# A nanobody against a bacterial cupin

The surface covered by this nanobody was largely nonpolar: a strand and a neighbouring proline-rich loop, with positive charges alongside. It belonged to a cupin domain-containing protein from Pseudomonadota.

Target: MHKFIALGVMAMCFCTSTVHAATKVTPLLVHDLKGIPGKEGAMLRVDYAPGESDPIHRHNASVFVYVLKGAITMQVKGQAPVTLHEGQTFFEGPDDVHLLGQNASKTEPAEFLAFFVKDKLVPFIFPVH

Starting nanobody: QVKLQESGGGLVQPGESLTLSCAVSVRIFSLYDLGWYRQAPGKQREMVASIDSDGSTEYLDSVKGRFTVSRDNTKNTVKLQMNSLKPEDTAIYYCNAWRVVDLTLYIYWGQGTQVTVSS

The two are predicted to dock like this:
Amino acid sequence: MHKFIALGVMAMCFCTSTVHAATKVTPLLVHDLKGIPGKEGAMLRVDYAPGESDPIHRHNASVFVYVLKGAITMQVKGQAPVTLHEGQTFFEGPDDVHLLGQNASKTEPAEFLAFFVKDKLVPFIFPVH
Amino acid sequence: QVKLQESGGGLVQPGESLTLSCAVSVRIFSLYDLGWYRQAPGKQREMVASIDSDGSTEYLDSVKGRFTVSRDNTKNTVKLQMNSLKPEDTAIYYCNAWRVVDLTLYIYWGQGTQVTVSS
Repeated sequence: MHKFIALGVMAMCFCTSTVHAATKVTPLLVHDLKGIPGKEGAMLRVDYAPGESDPIHRHNASVFVYVLKGAITMQVKGQAPVTLHEGQTFFEGPDDVHLLGQNASKTEPAEFLAFFVKDKLVPFIFPVH
Repeated sequence: QVKLQESGGGLVQPGESLTLSCAVSVRIFSLYDLGWYRQAPGKQREMVASIDSDGSTEYLDSVKGRFTVSRDNTKNTVKLQMNSLKPEDTAIYYCNAWRVVDLTLYIYWGQGTQVTVSS
């Protein structure tokens, strides 16, 4: 009886990693938009670990996505989810609610560019309640 | 108050080396990603090297093998070792720190330090 309990706990502890690489955001370029006062352009690189997903959010910005590596699944409220592969693109407008943003793979990383046109003094992401 | 201060810039000859250092006054430095960016006259600011909170590094292709980024979590510093310097490396070099907290990206910049490689 004690042997089976110890073996089960050992297997469960070994199979559950408490450390997954979280979503990583790297600011590649941030620049004022000459001729559009109060706006900035920001190019972010986003790295999804296998199985990574974002919470529901909005950007209050125009966001252009270009997939660099792997595949991602994106959904804006009121639209069907889409799976994007390398070289494919996606757009989110300032009024869109981002319902789903995730790595399409449980085993491989994914990477994409997110280019923002946003107000200079606001965050990149707003939570939705 | 967050403060980033670069040091170690100067005038050097081609082929020489410089070490840039940046003191980063943030709460819990070990949780930040750090980077070095540069801006040459008439050009856009570009990322040169980065080192994340786990110590993983990335480099601009044109500096790979010549530049090394490192961090010291006990001294709250990030350094850029620049070897085999070329005239095209002439720029203002900026230290940068960023972190995502509750879906908010916080980005902080230093004032910059000039690196000049004579032509």

All structures and outcomes were computed, and none was checked by experiment. Numbering runs sequentially along each chain, without an antibody scheme.

Initially, the binder's D52 and E58 in CDR2 formed salt bridges with target K24 and R45. Binder Y37 and W98 hydrogen-bonded to the strand's backbone, while CDR3 supplied nonpolar contacts. Each step modified the incumbent, the best design so far, and substitutions were carried forward only when they came out ahead.

## The charged patch and CDR3

The first step combined D52→N with L105→F, and predicted affinity was far lower. The aspartate had paired with target K24, and the leucine had rested against target V25, L44 and F124. Lost charge or added bulk could have mattered, but no reliable pose emerged.

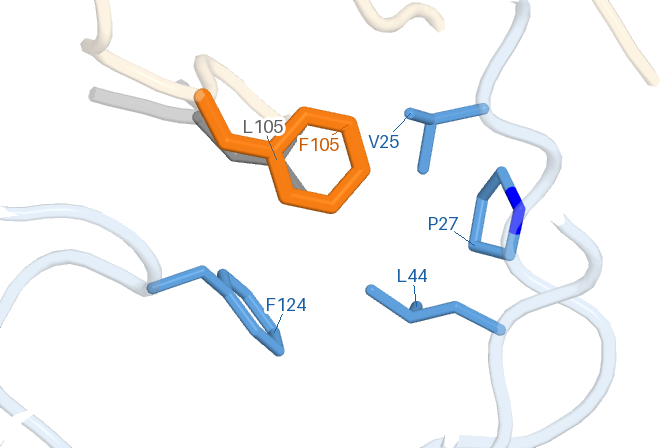
L105→F beside target V25, L44 and F124, with the old side chain gray, the new one orange and target residues blue. The close-ups each come from a single predicted structure, whose polar contacts are dashed; the text goes by what most predictions agree on, which may be fewer bonds.

Next, E58→R with L105→F was predicted to be deleterious. A positive charge replaced the partner of target R45, suggesting repulsion, although the pose was again uncertain.

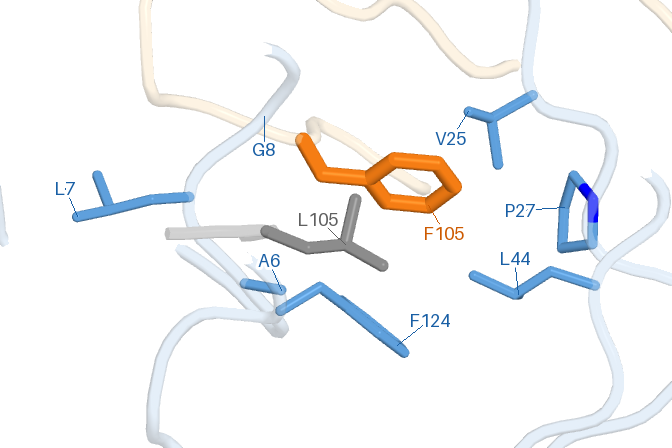
L105→F with target V25, P27, L44 and F124.

V101→K with L105→G came out ahead in the prediction and became the incumbent. The pose shifted, and the lysine reached target A22, where valine had lacked a steady partner. Glycine gave up leucine's packing but made a backbone hydrogen bond with target F124. Removing a side chain may have let the two backbones approach.

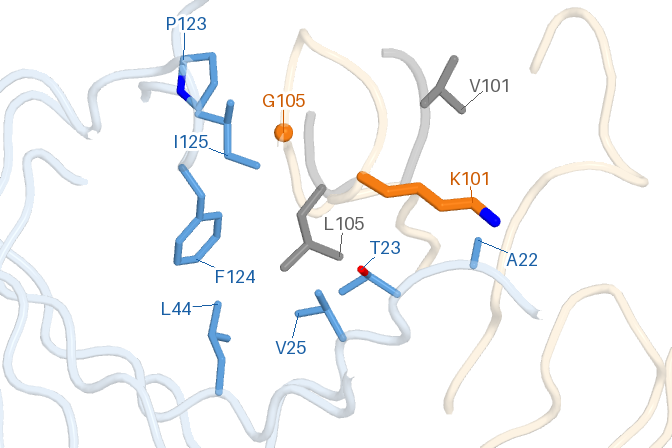
L105→G and V101→K near target A22, V25 and F124.

N96→S with Y106→M was predicted to bind far better, and both were kept. Position 96 had no lasting contact either way. Methionine lay against target L121, V122 and P123, as tyrosine had, while binder K101 traded target A22 for a salt bridge with target D54. A flexible side chain perhaps fitted this loop more comfortably, but neither substitution was tested alone.

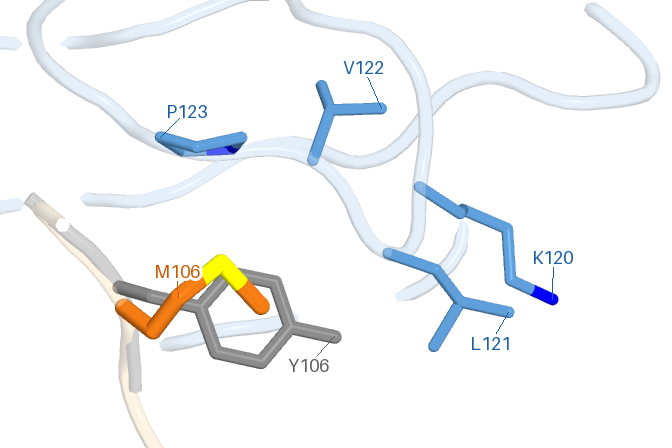
Y106→M against target L121, V122 and P123.

The reversions G105→L and M106→Y lowered predicted affinity. Leucine recovered its old packing at the expense of the backbone bond to target F124, and tyrosine made no steady contact. Binder K101 also lost its salt bridge. The recovered packing apparently could not compensate.

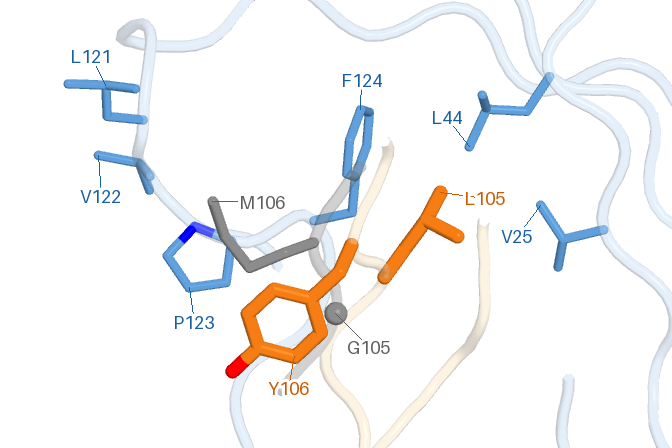
G105→L and M106→Y among target V25, L44 and L121 to F124.

## CDR2 and the flanks of CDR3

D52→N with D102→P came out behind in the prediction. Neutral asparagine only grazed target K24, which paired with binder E58 instead, and binder K101 lost its contacts. Position 102 had no steady partner before or after, though proline could have constrained the loop.

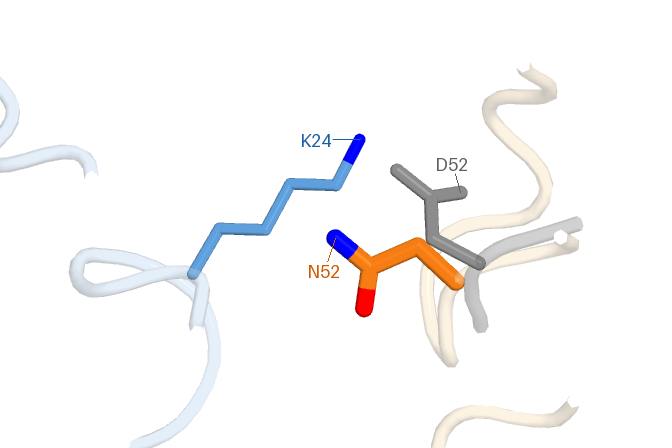
D52→N beside target K24.

Together, W98→T, D102→M and I107→L were predicted to be strongly deleterious. Tryptophan had bonded to the backbone of target V25 and, with isoleucine, covered target P27. Threonine probably lacked that reach, but the variant could not be placed reliably.

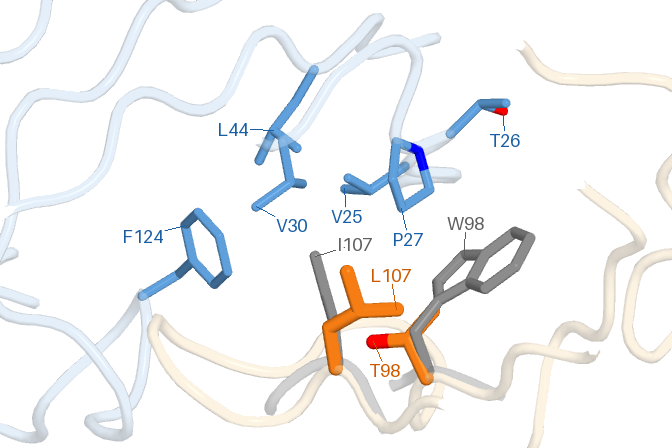
I107→L and W98→T, laid onto the earlier pose, near target V25, P27 and F124.

With D54→A, S56→G and T104→Y, predicted affinity was higher, giving a new incumbent. Neither CDR2 position held a steady contact before or after. Threonine had only brushed target P123, whereas tyrosine lay against target P123, F126 and P127 and made a backbone hydrogen bond with target I125. Aromatic rings pack well against prolines, making this the likeliest contributor, though it was not isolated. Elsewhere, binder E58 gained target K24 and binder L103 gained target F126, while binder K101 lost its salt bridge.

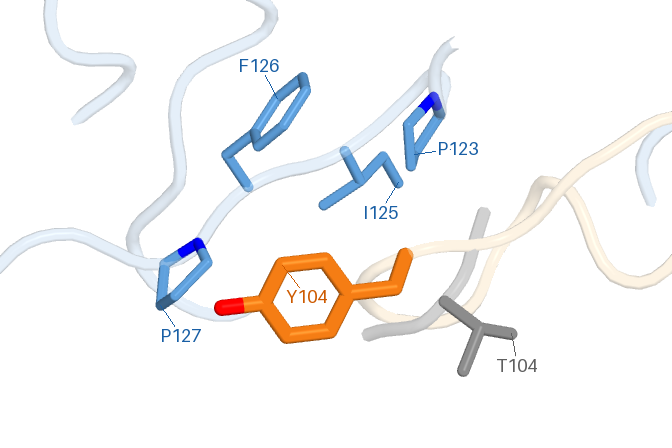
T104→Y with target P123, I125, F126 and P127.

## Between the target's strand and loop

D102→W with I107→A was predicted to bind far worse, with no dependable pose. The aspartate had only skimmed target I125, but the isoleucine had spanned target P27 and F124. Alanine may have left a gap there, though the bulky tryptophan could also have interfered.

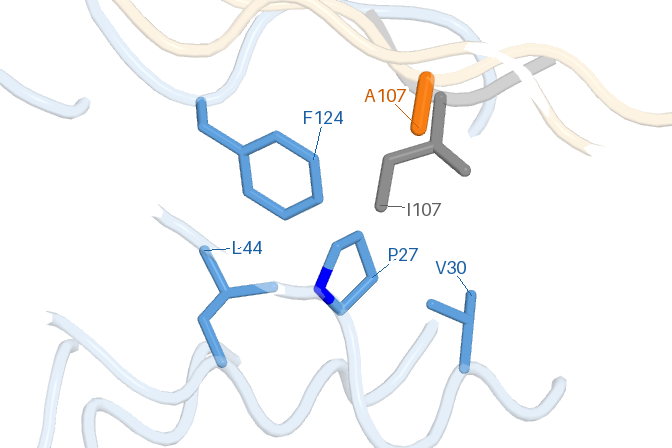
I107→A near target P27, V30 and F124.

E58→D with I107→V came out behind in the prediction. Each side chain was one carbon shorter. Aspartate kept the bridge to target R45 but not K24, and valine still met target P27 and F124, while binder M47 lost target T26. Reach seemed to matter even with the chemistry conserved.

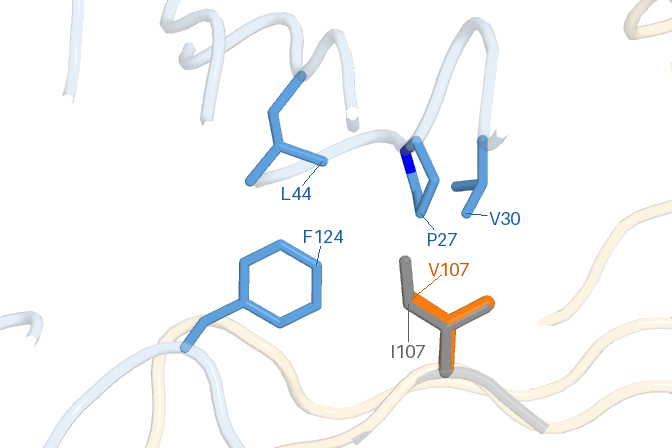
I107→V facing target P27 and F124.

Restoring the original residues through Y104→T, G105→L and M106→Y made predicted affinity far lower. The pose shifted, the backbone bonds to target F124 and I125 both disappeared, and position 106 let go of the target loop. This supported the idea that these neighbours held that loop together.

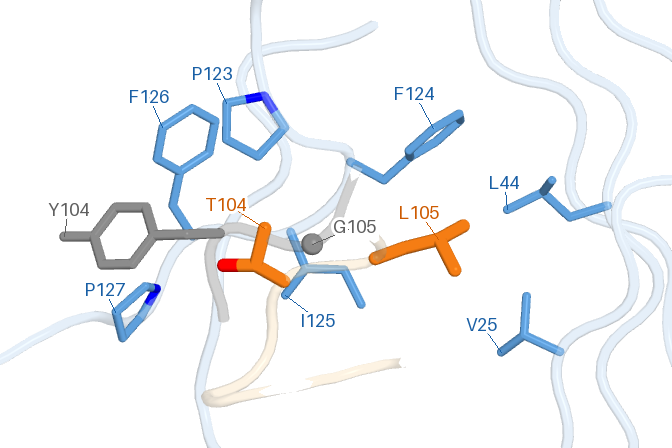
Y104→T and G105→L along target P123 to P127.

D52→S with I107→M was predicted to be deleterious. Serine lost the salt bridge to target K24. Methionine kept target P27 but exchanged F124 for V30, so it no longer linked strand to loop. Either loss could have been responsible.

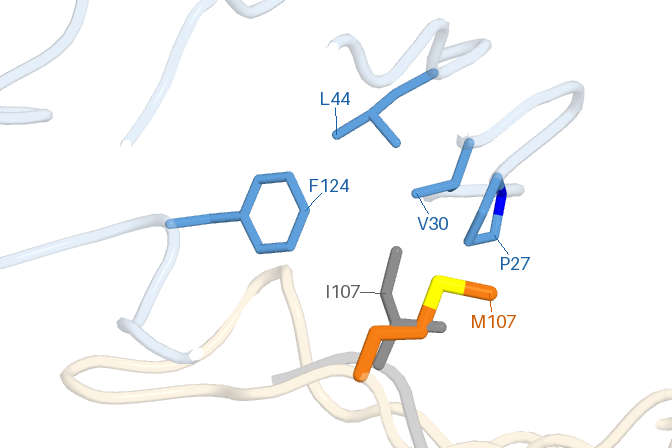
I107→M among target P27, V30 and F124.

## The start of the strand and the loop's edge

D33→L, K101→A and D102→N fell far behind in the prediction. The original residues had made only glancing contacts around target T23, V25 and I125, and the variant had no trustworthy pose. The contacts did not explain so large an effect.

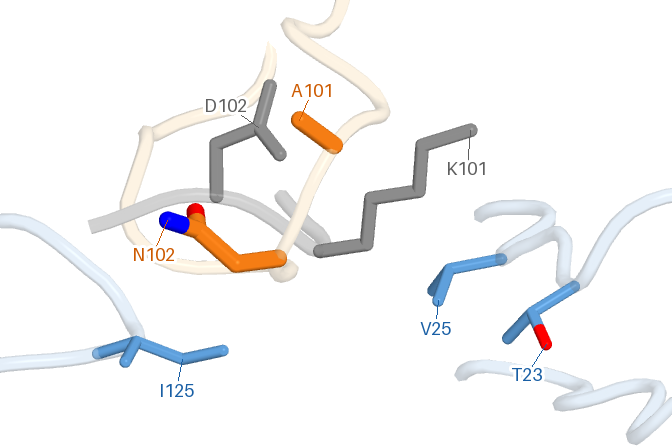
K101→A and D102→N, laid onto the earlier pose, near target T23, V25 and I125.

V100→Y with D102→E was predicted to bind worse. Valine had touched target V25 and F124, whereas tyrosine touched V25 and T23, and glutamate found no steady partner. Binder L103 and Y104 both lost target F126, suggesting that the larger ring displaced CDR3.

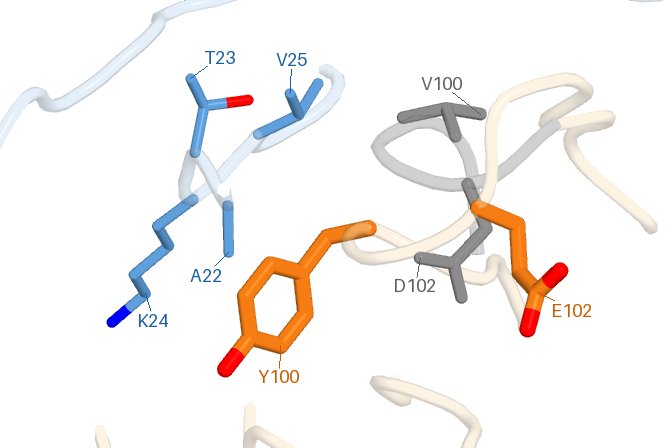
V100→Y and D102→E near target A22 to V25, with the old binder laid onto the new pose.

For W98→F with L103→V, predicted affinity was far lower. Phenylalanine lay against target V25, P27 and F124, but lacked the ring NH with which tryptophan can bond to the backbone of V25. The shorter valine kept target P127 and lost F126. Nonpolar character alone appeared insufficient.

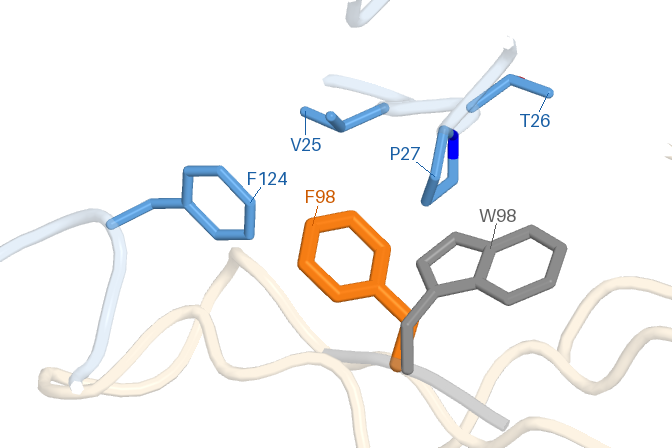
W98→F beside target V25, T26, P27 and F124.

V100→T with M106→Y was predicted to be strongly deleterious. Polar threonine left target V25 and F124, and tyrosine kept target L121 and V122 but missed P123. Binder Y104 also lost its backbone bond, so the disturbance seemed to spread along CDR3.

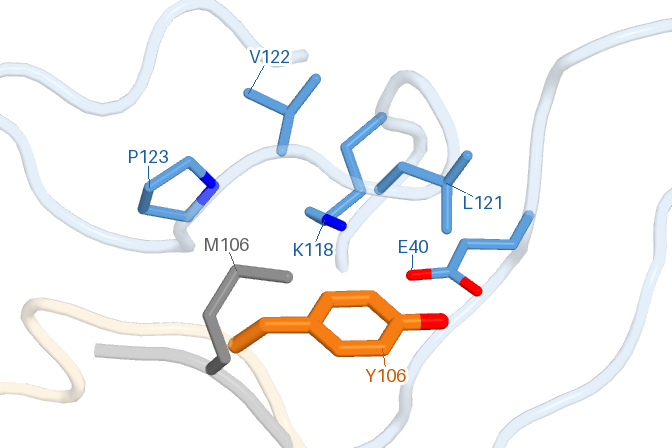
M106→Y near target L121, V122 and P123.

D33→T, D102→E and G105→T came out far behind in the prediction. The first two positions had little contact either way, and threonine 105 preserved the backbone bond to target F124, so that bond did not require glycine. However, binder E58, V100 and L103 lost target K24, F124 and F126, respectively, perhaps because the branched side chain disturbed the fit.

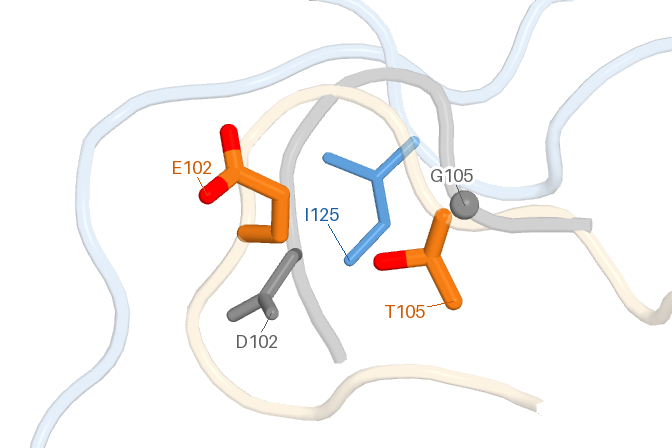
G105→T and D102→E with target I125.

## The whole interface

The best design carried D54→A, S56→G, N96→S, V101→K, T104→Y, L105→G and Y106→M. Its interface was modelled with confidence, and it was predicted to bind far better than the start.

Final nanobody: QVKLQESGGGLVQPGESLTLSCAVSVRIFSLYDLGWYRQAPGKQREMVASIDSAGGTEYLDSVKGRFTVSRDNTKNTVKLQMNSLKPEDTAIYYCSAWRVKDLYGMIYWGQGTQVTVSS

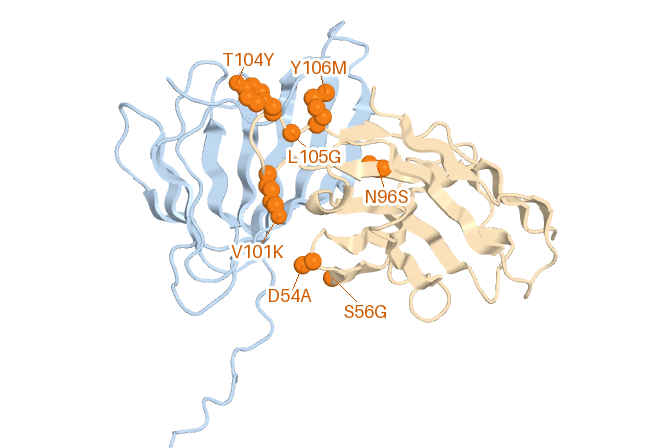
The final complex, with the target pale blue, the binder pale orange and side chains that differ from the start as orange spheres.

The predictions favored a CDR3 lying backbone to backbone with target F124 and I125. On the binder, that meant tyrosine at 104, glycine at 105 and flexible methionine at 106, with L103 reaching target F126. They also favored keeping binder W98 for its bond to the strand, alongside the untested Y37, and branched nonpolar V100 and I107 to span strand and loop. Acidic D52 and E58 on the binder suited target K24 and R45.

Substitutions always came in groups, so these preferences remained inferences. The predictions argued against neutralizing, reversing or shortening those acids, shrinking 98 or 107, making 100 bulky or polar, adding a side chain at 105, and returning tyrosine to 106.